# Tuning a minibinder against a Bradyrhizobium DUF4189 protein

The surface this binder covers comprises a helix, a neighbouring strand and the loop between them, on a DUF4189 domain-containing protein from Bradyrhizobium. All structures and binding outcomes here come from computation, and none has been measured.

Target: MRKLIIGVLALFISNTTAFAGSGAIAYSKADDVVGVSHGCRSQKHAKRWALLDCRRKGGSDCQIEAYESNACAAVAIGNGRRLGRGWWSHPLREFEEELSQQGALAGCNETGDEDCKLRAWVCH

Starting binder: MGKISDKDYEKAAKKIQKIIDKNGGDEKAVKKDLRKYLKKNQNKDPSFNIALILALALAFTGSPDPDFHWSHRD

The binder's second and third helices lie against target residues from Glu94 to Ala106, while its terminal strand pairs with target Leu83, Arg85 and Trp87. Every swap is made in the binder's running best. Residues numbered above 74 always belong to the target.

## Round 1: Asn49→Ala, Ile53→His, Leu56→Glu

Q: What follows from rearranging the third helix's polarity?

A: Predicted binding is much weaker, with no reliable pose. Asn49 originally hydrogen-bonds to Gln102, while Ile53 and Leu56 touch Phe95. Polar replacements may suit that ring poorly, though no single swap can be blamed.

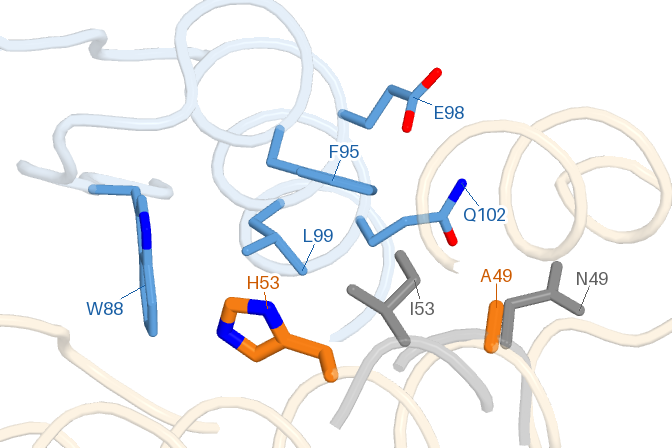
Ile53→His and Asn49→Ala (old side chains gray, new orange) beside target Phe95, Leu99 and Gln102 (blue). Throughout, dashed lines are the polar contacts of just the one model drawn; the text goes by what most predictions agree on, which may be fewer bonds.

## Round 2: Lys31→Leu, Asp65→Asn, Phe68→Tyr

Q: How about removing two charges and adding a hydroxyl?

A: Predicted affinity decreases, so the start stays. The new placement is uncertain, but leucine cannot keep Lys31's salt bridge to Glu94, and tyrosine may bring unwelcome polarity to Trp88 and Leu99.

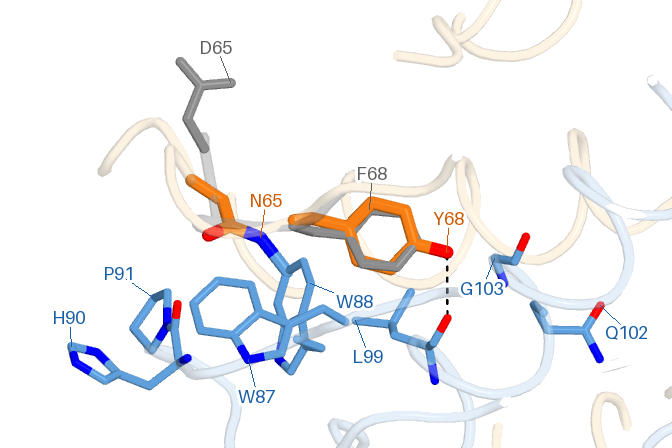
Phe68→Tyr and Asp65→Asn near target Trp88, His90 and Leu99.

## Round 3: Arg35→Lys

Q: Does the type of positive side chain matter in the second helix?

A: Predicted binding is stronger, and Lys35 joins the running best. Both residues touch Phe95, hydrogen-bond to Glu94's backbone and pair with Glu98's charge, so the contacts leave the gain unexplained.

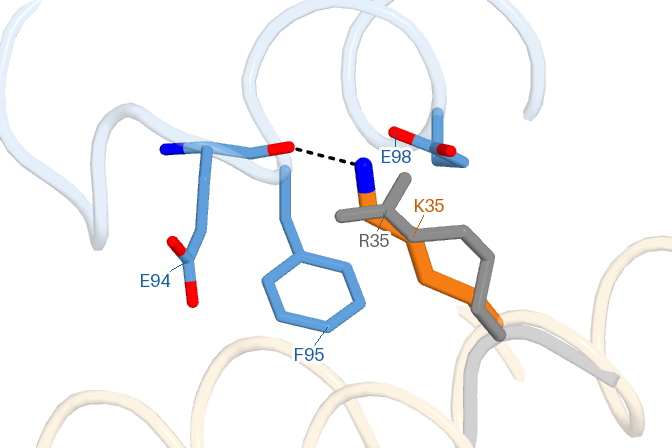
Arg35→Lys with target Glu94, Phe95 and Glu98.

## Round 4: His69→Ile, His72→Leu, Arg73→Thr

Q: What if the binder's strand becomes less polar?

A: Predicted affinity decreases sharply, and no dependable pose emerges. Losing His72's hydrogen bond to Glu110 and Arg73's salt bridge to target Glu65 may contribute.

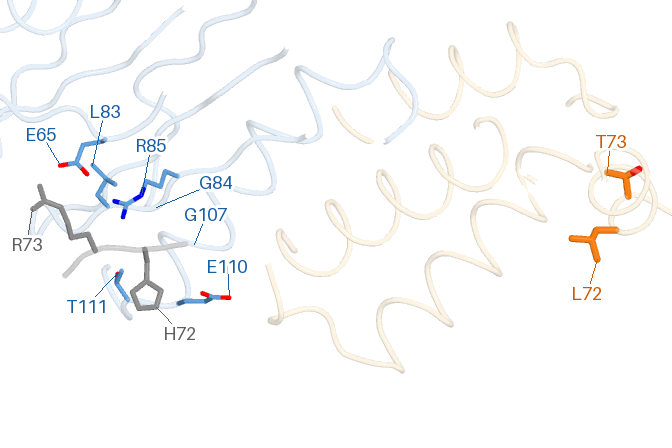
His72→Leu and Arg73→Thr overlaid on the earlier pose, with target Glu65 and Glu110.

## Round 5: Pro66→Leu

Q: How does leucine fare in the loop before the strand?

A: Predicted binding is about the same, and proline stays. Leucine reaches Trp88 and Pro91 where proline has no consistent contact, so extra contact need not mean improvement.

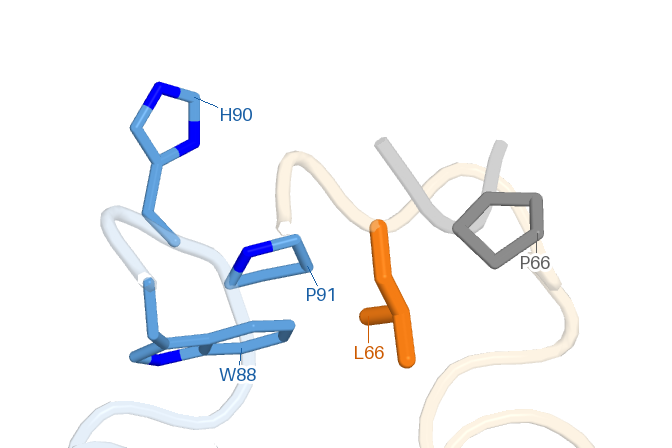
Pro66→Leu beside target Trp88, His90 and Pro91.

## Round 6: Ser71→Asp

Q: What does a negative charge do in the strand?

A: Predicted affinity holds steady, and the swap is not kept. Aspartate turns serine's side-chain hydrogen bond with Arg85 into a salt bridge and touches Trp87. The cost of shedding water may offset this.

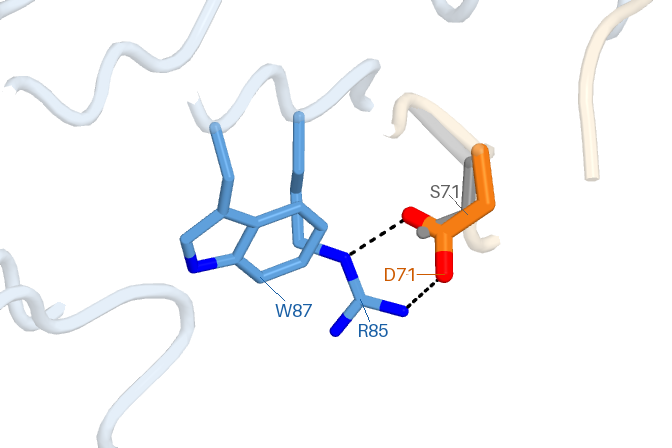
Ser71→Asp with target Arg85 and Trp87.

## Round 7: Trp70→Phe

Q: Does ring size matter at this strand position?

A: Predicted binding barely changes, and tryptophan remains. Phenylalanine loses the hydrogen bond to Glu110 but still covers Gly103 and Ala106, suggesting that the bond is dispensable.

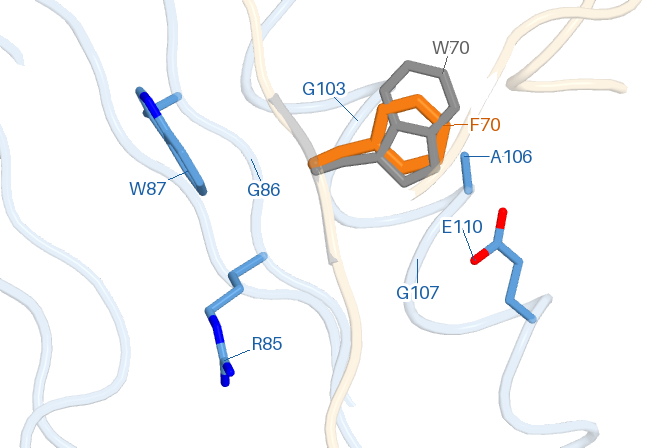
Trp70→Phe against target Gly103, Ala106 and Glu110.

## Round 8: Leu38→Phe

Q: How does the second helix respond to an aromatic ring?

A: Predicted binding is far weaker, with the pose unresolved. Leucine fits against Phe95 and Glu98, where a larger, rigid ring probably lacks room.

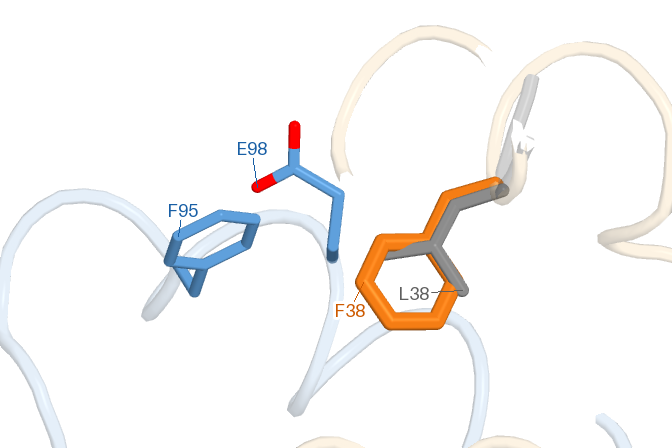
Leu38→Phe overlaid on the earlier pose, with target Phe95 and Glu98.

## Round 9: Ile50→Tyr, Arg73→Tyr

Q: What about tyrosines in both the third helix and the strand?

A: Predicted affinity decreases greatly, and the binder cannot be placed reliably. Tyr50 may crowd isoleucine's spot against Leu99 and Gln102, while Tyr73 cannot form the salt bridge to target Glu65.

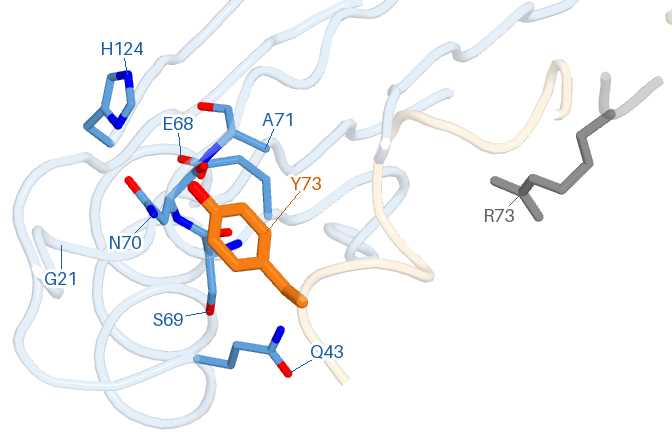
Arg73→Tyr overlaid on the earlier pose, with target Glu68, Ser69 and Asn70.

## Round 10: Ser47→His, Asp67→Asn, Ser71→Asp

Q: How do polar swaps in helix, loop and strand combine?

A: Predicted affinity increases, and all three carry forward. Unlike serine, His47 reaches Ala106 and hydrogen-bonds to Glu110, which binder His72 releases. Asn67 keeps a backbone bond to Ser89 but loses one to His90, and Asp71 pairs with Arg85's charge. Since Asp71 alone was neutral, His47 is a plausible but unproven contributor.

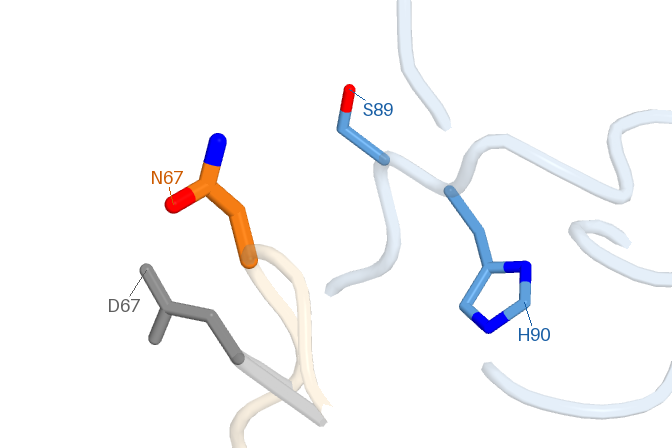
Asp67→Asn beside target Ser89 and His90.

## Round 11: Lys31→Phe, Ile50→Thr, Arg73→Lys

Q: What happens when both contacting helices and the strand change?

A: Predicted binding is much weaker, without a trustworthy pose. Phe31 forfeits the Glu94 salt bridge, threonine offers Leu99 less nonpolar surface, and Lys73 may reach target Glu65 less well. Any could be responsible.

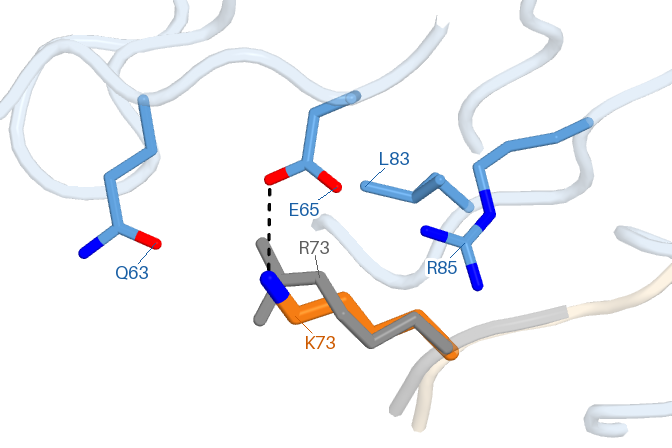
Arg73→Lys near target Glu65, Leu83 and Arg85.

## Round 12: Leu34→Phe, Gln42→Tyr, Leu54→Glu

Q: What do two rings and an acid do in and between the helices?

A: Predicted affinity decreases steeply. Phe34 still meets Phe95, and Tyr42 trades a Gln101 hydrogen bond for contact with Leu105. Glu54 gives up leucine's contact with Trp88, and binder Ile53 leaves Phe95, so lost hydrophobic packing is a likely factor.

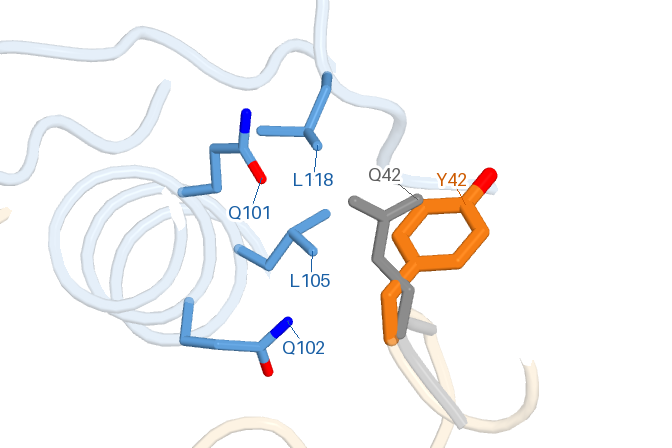
Gln42→Tyr with target Gln101, Leu105 and Leu118.

## Round 13: Asp33→Ala, Trp70→Phe

Q: What if the smaller ring comes with a second-helix alanine?

A: Predicted binding is stronger, giving a new running best. Position 33 has no stable target contact either way, Phe70 again covers Gly103 and Ala106 without bonding to Glu110, and binder Asp65 gains contact with His90. Alanine may stabilize the helix, or phenylalanine may suit the newly present His47, but the contacts cannot decide.

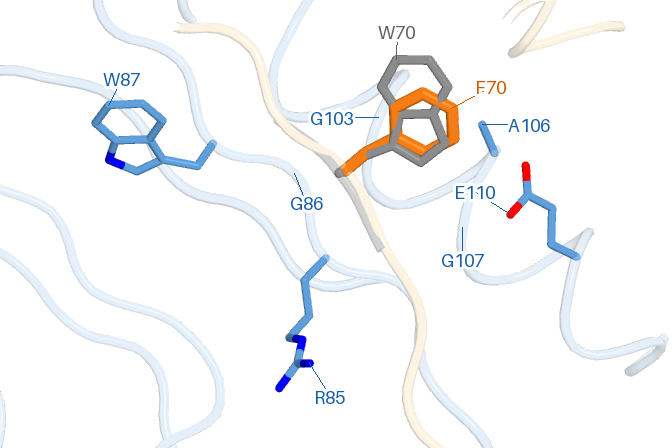
Trp70→Phe near target Gly103, Ala106 and Glu110.

## Round 14: Ile50→His

Q: How does a polar ring fare here in the third helix?

A: Predicted affinity decreases heavily, leaving the pose in doubt. Tyrosine and threonine also appeared here in much poorer variants, suggesting that the site by Leu99 and Gln102 prefers isoleucine's shape and nonpolar character.

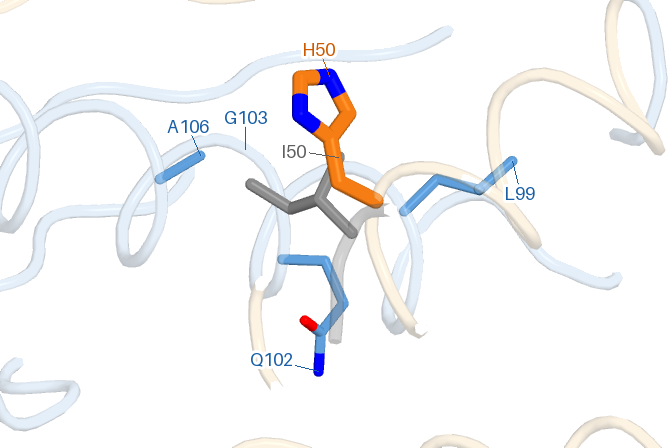
Ile50→His beside target Leu99 and Gln102.

## Round 15: Asn43→Thr

Q: Does threonine between the helices make a difference?

A: Predicted binding is essentially unchanged, so asparagine stays. Threonine rests on Leu105, which asparagine only grazes, while binder Asp65 loses His90.

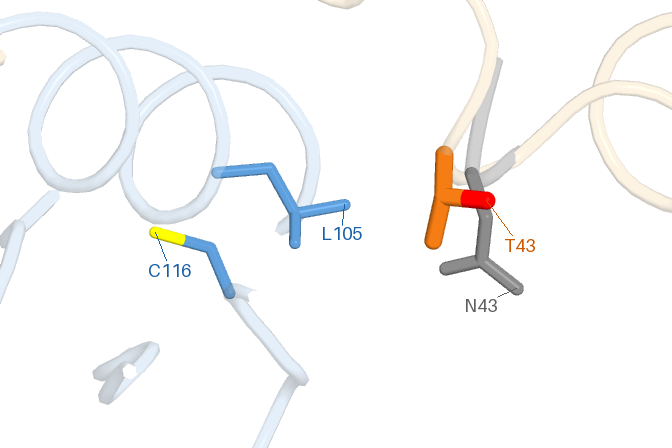
Asn43→Thr with target Leu105 and Cys116.

## Round 16: Thr61→Met, Pro66→Leu

Q: What do larger nonpolar residues do in the third helix and following loop?

A: Predicted affinity stays level, and neither is kept. Met61 newly reaches Pro91 and Leu92, and Leu66 reaches Trp88 and Pro91. Binder Leu54 and Asp65 lose contacts, perhaps cancelling the gain.

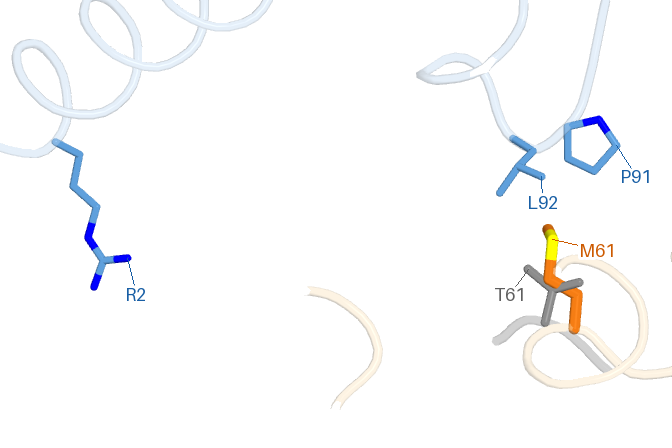
Thr61→Met near target Pro91 and Leu92.

## Round 17: Ile53→Trp

Q: How does the largest side chain do midway along the third helix?

A: Predicted binding is far weaker. Tryptophan keeps isoleucine's partners, Phe95, Glu98 and Leu99, but binder Leu34 and Leu38 lose Phe95, and Lys35 loses its bond to Glu94. The bulk apparently pushes the second helix away.

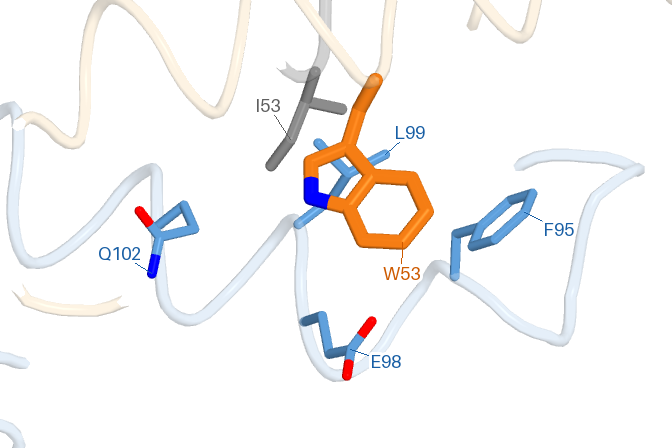
Ile53→Trp against target Phe95, Glu98 and Leu99.

## Round 18: His47→Met

Q: What if a flexible, nonpolar chain replaces this helix histidine?

A: Predicted affinity decreases. Methionine merely brushes Ala106 and loses the hydrogen bond to Glu110. Binder His72 regains its own bond there, apparently without making up the loss.

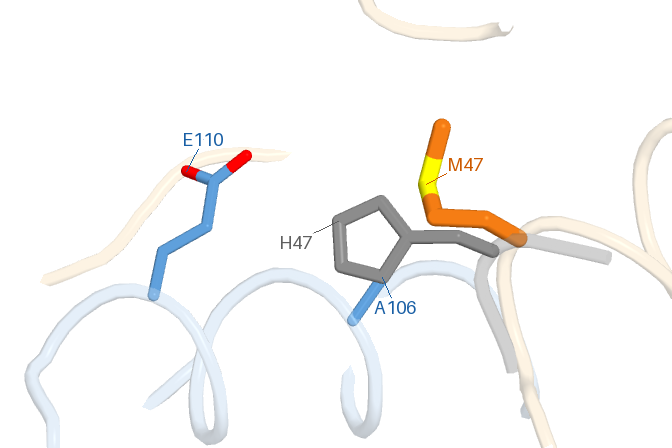
His47→Met beside target Ala106 and Glu110.

## The resulting design

The overall best, from round 13, carries Asp33→Ala, Arg35→Lys, Ser47→His, Asp67→Asn, Trp70→Phe and Ser71→Asp. Its predicted binding is much stronger than the start's.

Final binder: MGKISDKDYEKAAKKIQKIIDKNGGDEKAVKKALKKYLKKNQNKDPHFNIALILALALAFTGSPDPNFHFDHRD

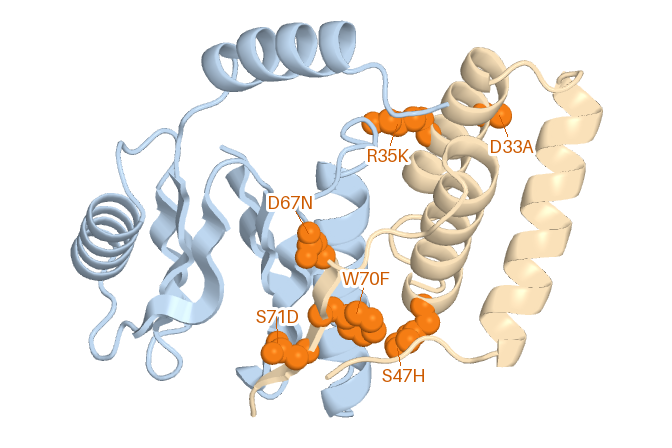
The final complex, with the target pale blue, the binder pale orange and the changed side chains as orange spheres.

## What this target wants

The predictions favor medium-sized aliphatic side chains, binder Leu34, Leu38, Ile50, Ile53, Leu54 and Leu56, around target Trp88, Phe95 and Leu99. At the rim they favor polar partners: Lys31 for Glu94, Lys35 for Glu98 and His47 for Glu110. The favored strand keeps its backbone pairing, aromatic rings at 68 and 70, and Arg73 facing target Glu65.

Extra contacts near target Pro91 bring no clear predicted benefit. The predictions argue against bulky rings at binder positions 38 and 53 and histidine at 50. Less certainly, because those swaps came in groups, they also disfavor other polar residues in the hydrophobic patch and the removal of salt bridges.